The target was a YdhG-like domain-containing protein from an unclassified member of the Chloroflexota, and the sequence used may be just one domain of it. The binder was a 125-residue nanobody.

Target sequence: MPTPASVEEYIAALPEAQRGPLQQLRAAVVGAAPEATEVITYQMPGLRLDDRFLVSYAAYRRHYSLFPASDAVVETLGDEVRPYLAGRGTIRFPADRPIPVDLVRRIVEVRLREHAAHGRRR

Starting nanobody: QVQLVESGGGSVQAGGSLRLSCAASGKTSSLAVMGWFRQAPGKEREGVAALWGDGGVTYYADSVKGRFTVSLDNAKNTVYLQMNSLKPEDTALYYCAAKGPPGADVLAASEYDYWGQGTQVTVSA

Structure prediction before any mutation:
């Protein structure tokens, strides 16, 4: 499978039913991290900040995933995020329900704080 | 193609420390996750620790939290596992593993594409 050249190309290749929901996920992610750069990474859409990985996200047959579900995300958001945790490191939003965009923004905000702290611990 | 080579295994008394290294070569820029797994005789391979992205996010099995630290040296494409306060139950063959796109569980061995040959860690009472 070829790696898409852009987030727009990634979305254009999705089944029609998934394009709207993925654009909503994208908008929430990008809006929460306005200084980050959109990239294709790991064959999926993502953001980098200060040349370091921040988040990535993707559409699958029955869900949308947001990565990573770090310990900081889980500890900070607790019961609010727990219904969406899948395995270690993954957040899944079922495709049969609206994506909780306010929760997505809060997840990215935790990642921003964690990302800033990691950069200072060099 | 990615190749992984572990080193640093050995024998140590309980309470001791070891540092394992995993040198990665090949198309390493495409790897989302690198991890350490272990297998004791008669047991299934289990996830120990993993690094996400370029080293900023780490995960640990509950049995090793606070004792083991995983880290990345980007300049050397090398992942380390610092193992402190070792216990006899840590005795196992330790494997380095890597995967491209992320999956569901960073400590699930079935999701990993590339594996090293393993390095033995033996912890005596």
């Amino acid at each position: 499978m070829p790696t898409p050249a852009s987030v727009e190309e990634y979305i254009a290749a999705l089944p029609e039913a998934q394009r709207g929901p993925l654009q909503q996920l994208r908008a929430a992610v990008v809006g929460a991290a306005p200084e980050a750069t959109e990239v294709i990474t790991y064959q999926m859409p993502g953001l980098r900040l200060d040349d370091r990985f921040l988040v990535s996200y993707a559409a699958y047959r029955r869900h949308y995933s947001l990565f990573p579900a770090s310990d900081a995300v889980v500890e900070t958001l607790g019961d609010e995020v727990r219904p969406y945790l899948a395995g270690r490191g993954t957040i899944r939003f079922p495709a049969d329900r609206p994506i909780p965009v306010d929760l997505v923004r809060r997840i990215v905000e935790v990642r921003l704080r964690e990302h800033a702290a990691h950069g200072r611990r060099r | 193609q990615v190749q992984l080579v572990e080193s640093g295994g050995g024998s140590v008394q309980a309470g001791g420390s070891l540092r394992l290294s995993c040198a990665a070569s090949g198309k390493t820029s495409s790897l989302a996750v690198m991890g350490w797994f272990r297998q004791a005789p008669g047991k299934e391979r289990e996830g120990v620790a993993a690094l996400w992205g370029d080293g900023g996010v780490t995960y640990y099995a509950d049995s090793v939290k606070g004792r083991f630290t995983v880290s990345l040296d980007n300049a050397k494409n090398t992942v380390y596992l610092q193992m402190n306060s070792l216990k006899p139950e840590d005795t196992a063959l330790y494997y380095c593993a890597a995967k491209g796109p992320p999956g569901a569980d960073v400590l699930a061995a079935s999701e990993y594409d590339y594996w090293g040959q393993g390095t033995q860690v033996t912890v005596s009472a």

The site combined strand residues of the target, including Met44, Phe53 and Phe67, with loops carrying Tyr42 and Gln43, Pro68 to Ser70, and Ala86 to Thr90. The nanobody reached it mainly through its CDR2 and CDR3 loops. Residues are numbered sequentially along each chain, without an antibody numbering scheme.

All structures were modeled, so every effect on binding is a prediction rather than a measurement. Each variant was compared with the parent sequence, meaning the best design up to that point.

## Variant 1: position 105

Mutating aspartate 105 to tryptophan in CDR3 gave a variant that scored far below the parent sequence. The aspartate had rested against the target's Gly87 and Arg88 and hydrogen bonded to the Arg88 backbone. With tryptophan, no reliable binding pose emerged. A bulky ring was probably a poor substitute for a small acidic group beside this positively charged loop.

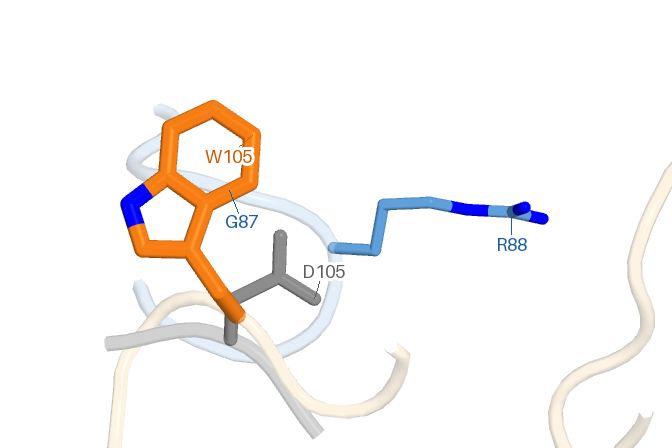
Aspartate 105 to tryptophan near target Gly87 and Arg88, with the old side chain in gray, the new one in orange and target residues in blue. Here and below, any dashes link polar atoms that lie close in one sampled model; a bond that most other predictions lack is treated as absent in the text.

## Variant 2: position 54

Aspartate 54 to isoleucine, in CDR2, scored far below the parent sequence. The aspartate had only grazed the target's Arg52 and Phe53, and isoleucine did the same while also brushing Tyr42. Such faint contacts did not explain the drop, although losing a negative charge near target arginines may have contributed.

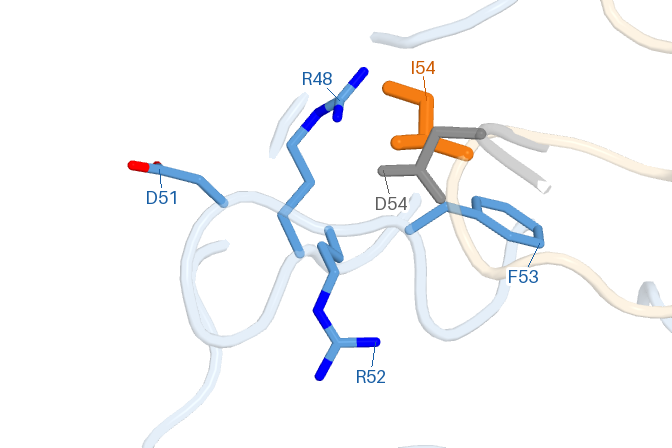
Aspartate 54 to isoleucine, with target Arg48, Asp51, Arg52 and Phe53.

## Variant 3: position 32

With alanine 32 mutated to methionine in CDR1, the design scored below the parent sequence. Alanine had packed against the target's Tyr42, and methionine reached Phe53 as well. New contacts appeared elsewhere, including a salt bridge from binder Asp54 to target Arg48, but binder Asp105 lost its hydrogen bond to the target's Arg88 backbone. The longer side chain may have shifted how the nanobody sat.

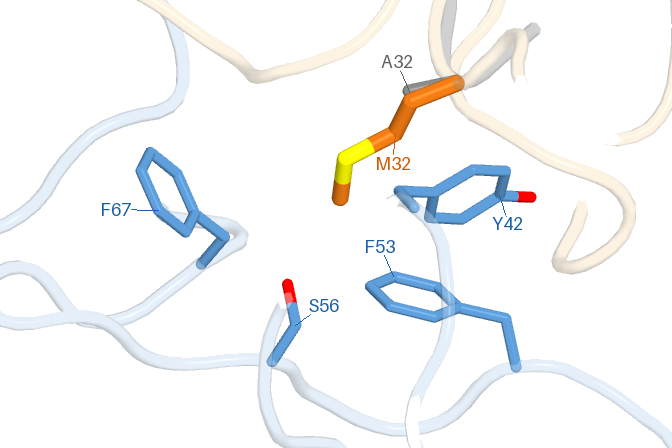
Alanine 32 to methionine, with target Tyr42, Phe53, Ser56 and Phe67.

## Variant 4: position 105

The mutation of aspartate 105 to glutamine scored far below the parent sequence. Where aspartate had engaged the target's Gly87 and Arg88, glutamine left the complex without a dependable pose. Since glutamine is polar but longer and neutral, polarity alone appeared insufficient here.

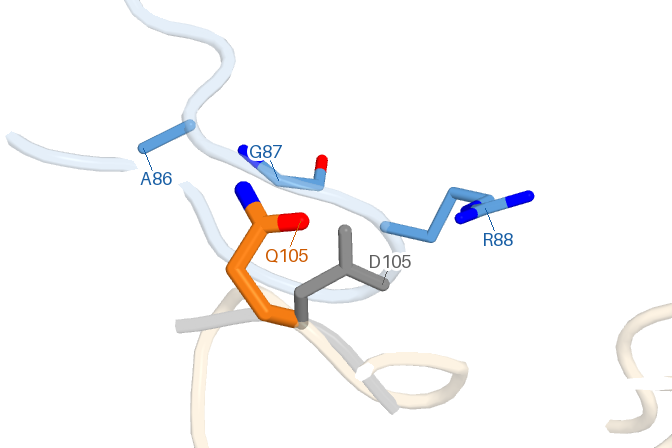
Aspartate 105 to glutamine, overlaid on the parent's pose, with target Ala86, Gly87 and Arg88.

## Variant 5: position 104

Changing alanine 104 to proline in CDR3 produced a variant that scored above the parent sequence. The position kept its backbone hydrogen bond to the target's Thr90 and added one to the backbone of Arg88. Proline restricts backbone rotation, so it may have held CDR3 in a shape that matched the target loop. Pro104 was carried forward.

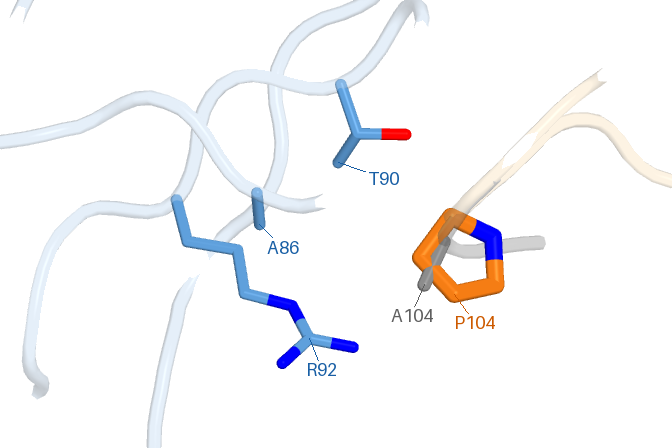
Alanine 104 to proline, with target Ala86, Thr90 and Arg92.

## Variant 6: position 101

Proline 101 to glutamine, also in CDR3, scored above the parent sequence. Proline had made only slight contact with the target's Tyr42 and Gln43, whereas glutamine hydrogen bonded to Gln43 and to the Tyr42 backbone. Reaching these polar partners apparently outweighed the loss of hydrogen bonds from binder Tyr59 to the target's Ala69 backbone and from binder Pro104 to its Arg88 backbone. Gln101 joined the parent sequence.

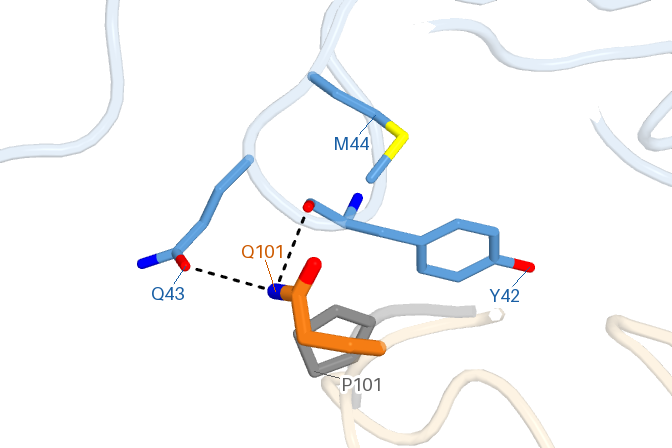
Proline 101 to glutamine, with target Tyr42, Gln43 and Met44.

## Variant 7: position 57

The variant carrying valine 57 to tryptophan in CDR2 scored far below the parent sequence. Valine had lain against the target's Ser70, and tryptophan spread onto Pro68 and Gly89 too. Meanwhile, binder Gln101 lost its hydrogen bond to target Gln43, suggesting that accommodating the ring disturbed the fit across the interface.

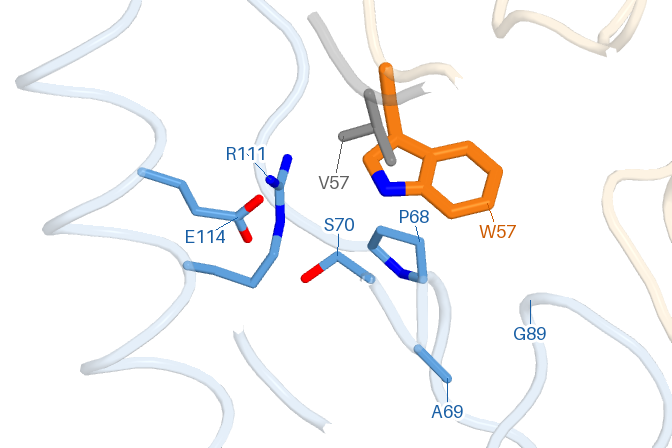
Valine 57 to tryptophan, with target Pro68, Ala69, Ser70, Gly89, Arg111 and Glu114.

## Variant 8: position 101

Glutamine 101 to arginine scored about level with the parent sequence. Arginine kept a hydrogen bond to the target's Gln43 and packed against it, but gave up the bond to the Tyr42 backbone. Either long polar side chain seemed able to serve here, and glutamine stayed.

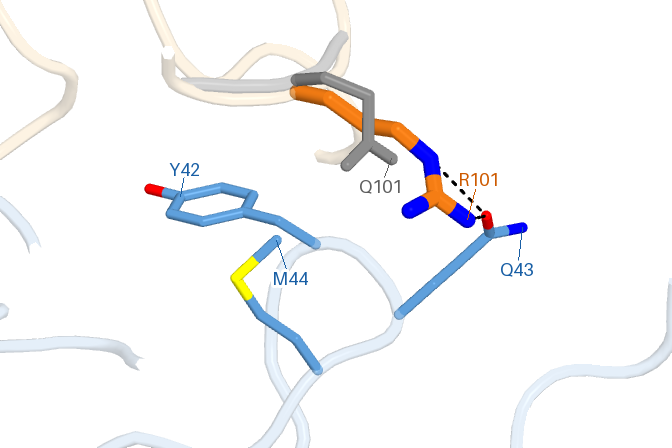
Glutamine 101 to arginine, with target Tyr42, Gln43 and Met44.

## Variant 9: position 107

When leucine 107 was mutated to glutamine in CDR3, the design scored far below the parent sequence. Leucine had packed against the target's Arg88, and the glutamine variant could not be placed with confidence. An arginine has a nonpolar stalk beneath its charged tip, which leucine may have covered better than a polar amide could.

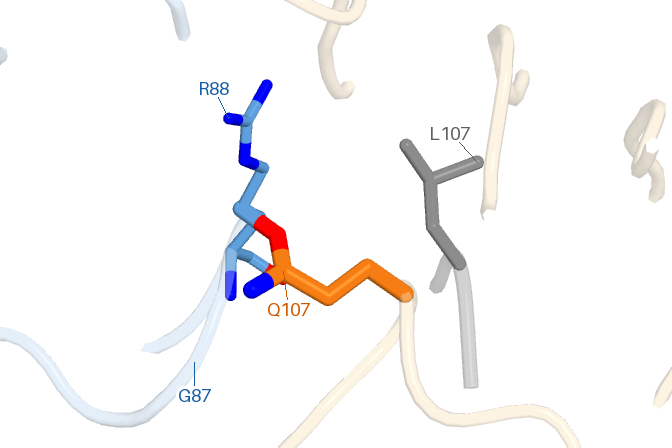
Leucine 107 to glutamine, with target Gly87 and Arg88.

## Variant 10: position 105

Aspartate 105 to glutamine, now made alongside Pro104 and Gln101, scored far below the parent sequence. In this parent, aspartate formed a salt bridge with the target's Arg88 on top of its packing and its hydrogen bond to that residue's backbone. Glutamine merely skimmed Gly87. Contacts gained elsewhere did not compensate, and the hydrogen bond to target Thr90 passed from binder Pro104 to Gly103. Taken together, the mutations at 105 pointed to a need for a short, negatively charged side chain.

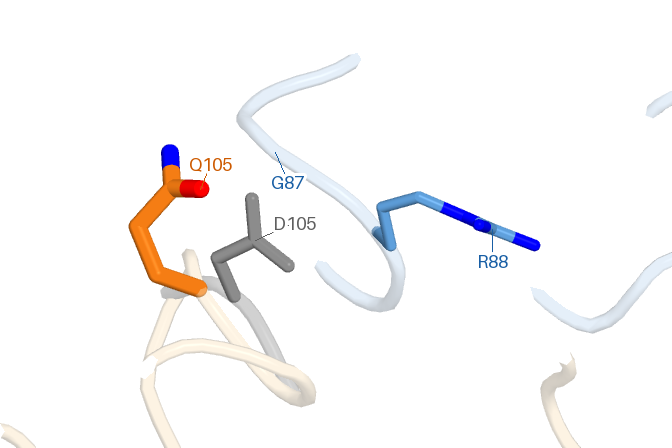
Aspartate 105 to glutamine, with target Gly87 and Arg88.

## Variant 11: position 59

Mutating tyrosine 59 to phenylalanine in CDR2 yielded a design that scored above the parent sequence. The ring still lay against the target's Arg88 and Gly89 and now met Ser70 as well. The tyrosine had no hydrogen bond to the target in this parent, so removing its hydroxyl plausibly cost little and let the ring settle closer. Phe59 was kept.

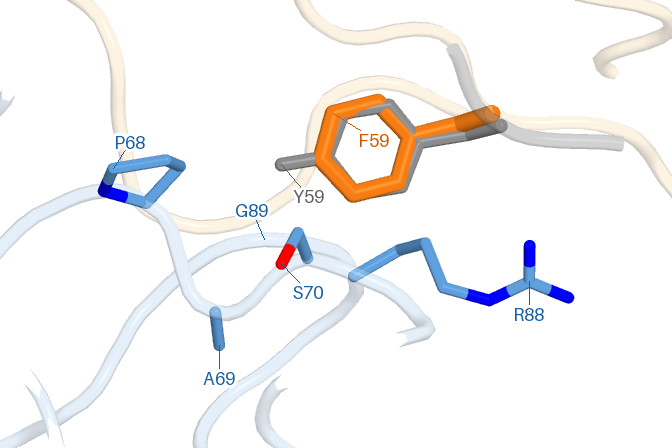
Tyrosine 59 to phenylalanine, with target Pro68, Ala69, Ser70, Arg88 and Gly89.

## Variant 12: position 103

Glycine 103 to serine, in CDR3, scored far below the parent sequence. Glycine had sat at the edge of contact with the target's Phe67 and Thr90. Serine made a backbone hydrogen bond to Thr90, and binder Pro104 regained its bond to the target's Arg88 backbone, so the contacts offered no explanation for the decline.

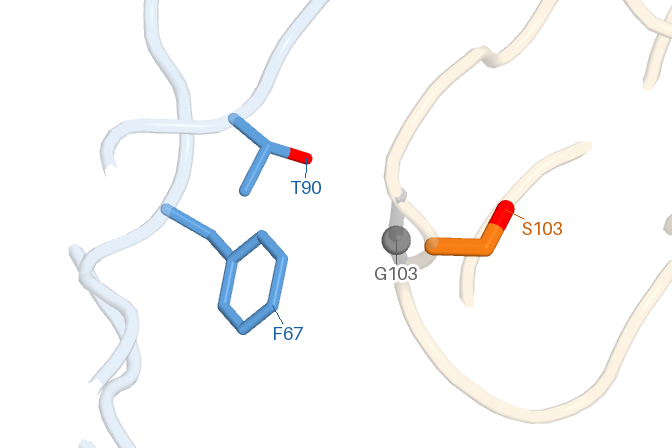
Glycine 103 to serine, with target Phe67 and Thr90.

## Variant 13: position 103

The mutation of glycine 103 to tyrosine scored below the parent sequence. Unlike glycine, tyrosine packed against the target's Tyr60, His63, Phe67 and Thr90, and it hydrogen bonded to His63. Because the smaller serine had fared worse, simple crowding was an unlikely cause. Between two prolines, the loop may have needed the backbone freedom of glycine, with tyrosine's contacts repaying part of the cost.

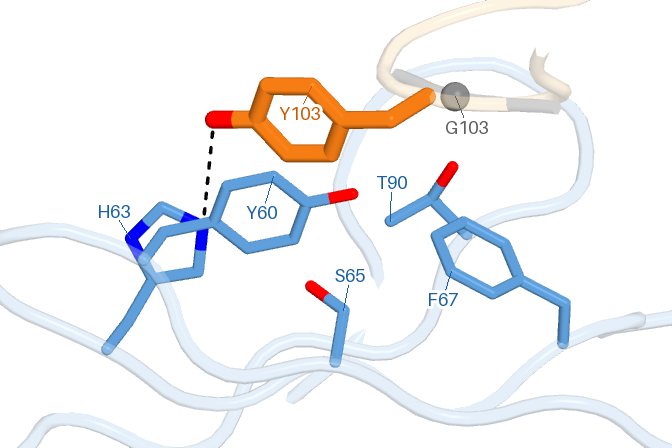
Glycine 103 to tyrosine, with target Tyr60, His63, Ser65, Phe67 and Thr90.

## Variant 14: position 32

On the current parent sequence, alanine 32 to methionine scored below it. Both side chains packed against the target's Tyr42, but with methionine present, binder Gln101 lost its bond to the Tyr42 backbone and binder Pro102 lost its packing on that residue. CDR3 gained contacts with the target's Ala86, Arg88 and Thr90 instead. As before, the larger side chain seemed to add contacts at the expense of useful existing ones.

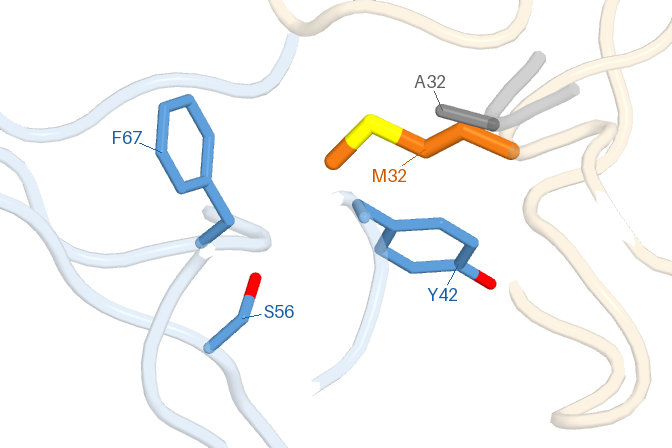
Alanine 32 to methionine, with target Tyr42, Ser56 and Phe67.

## Variant 15: positions 52 and 56

Tryptophan 52 to phenylalanine and glycine 56 to alanine, made together in CDR2, scored above the parent sequence. Phe52 retained the tryptophan's packing on the target's Phe53, Phe67 and Pro68, and exchanged Gly89 for Tyr42. Gly56 had only brushed target His118, while Ala56 packed against Phe53. Binder Asp54 lost a hydrogen bond to the target's Phe53 backbone. The pair may have fitted the aromatic patch more snugly, though neither mutation was tested alone. Both were carried forward.

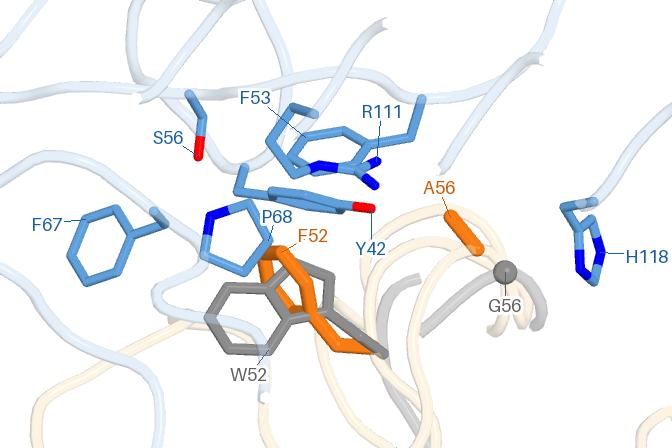
Tryptophan 52 to phenylalanine and glycine 56 to alanine, with target Tyr42, Phe53, Ser56, Phe67, Pro68, Arg111 and His118.

## The resulting design

Variant 15 was the best design overall, scoring far above the starting nanobody with a confidently predicted interface. It carried Phe52, Ala56, Phe59, Gln101 and Pro104.

Final sequence: QVQLVESGGGSVQAGGSLRLSCAASGKTSSLAVMGWFRQAPGKEREGVAALFGDGAVTFYADSVKGRFTVSLDNAKNTVYLQMNSLKPEDTALYYCAAKGQPGPDVLAASEYDYWGQGTQVTVSA

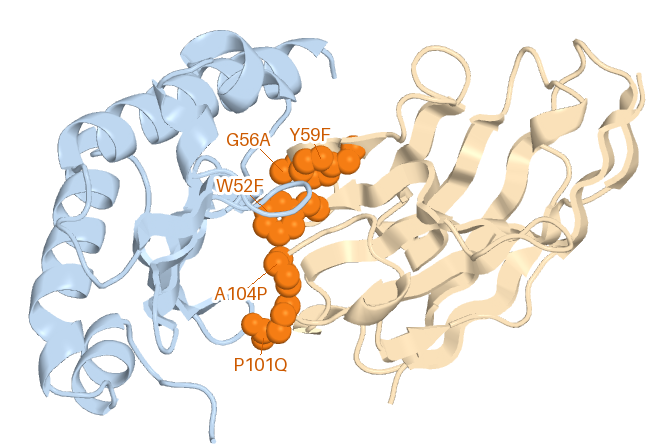
The whole final complex, with the target in pale blue, the binder in pale orange and side chains that differ from the start as orange spheres.

## What the target wanted from a binder

The predictions favored a close grip on the target loop around Arg88. On the binder, this meant a short acidic side chain at 105, nonpolar packing from Leu107, backbone hydrogen bonding from Val106, and a plain aromatic ring at 59. Proline at 104 was favored next to a flexible glycine at 103. In the final model, the binder's framework also contributed, through a backbone hydrogen bond from Tyr60 to target Arg88 and a salt bridge from Lys65 to target Asp71. Neither position was varied, and Lys65 also lay near the like charge of Arg88.

At the target's hydrophobic patch of Tyr42, Met44, Phe53, Phe67 and Pro68, the favored binder presented Ala32, Pro102 and the pair of Phe52 and Ala56. Beside it, position 101 did best with a long polar side chain, glutamine or arginine, that could hydrogen bond to target Gln43.

The predictions argued against added bulk at binder positions 32 and 57, a hydrophobic replacement for Asp54, a polar one for Leu107, and giving up Gly103 or Asp105. Touching more of the target was not enough, as several larger side chains did so and still scored below the parent sequence.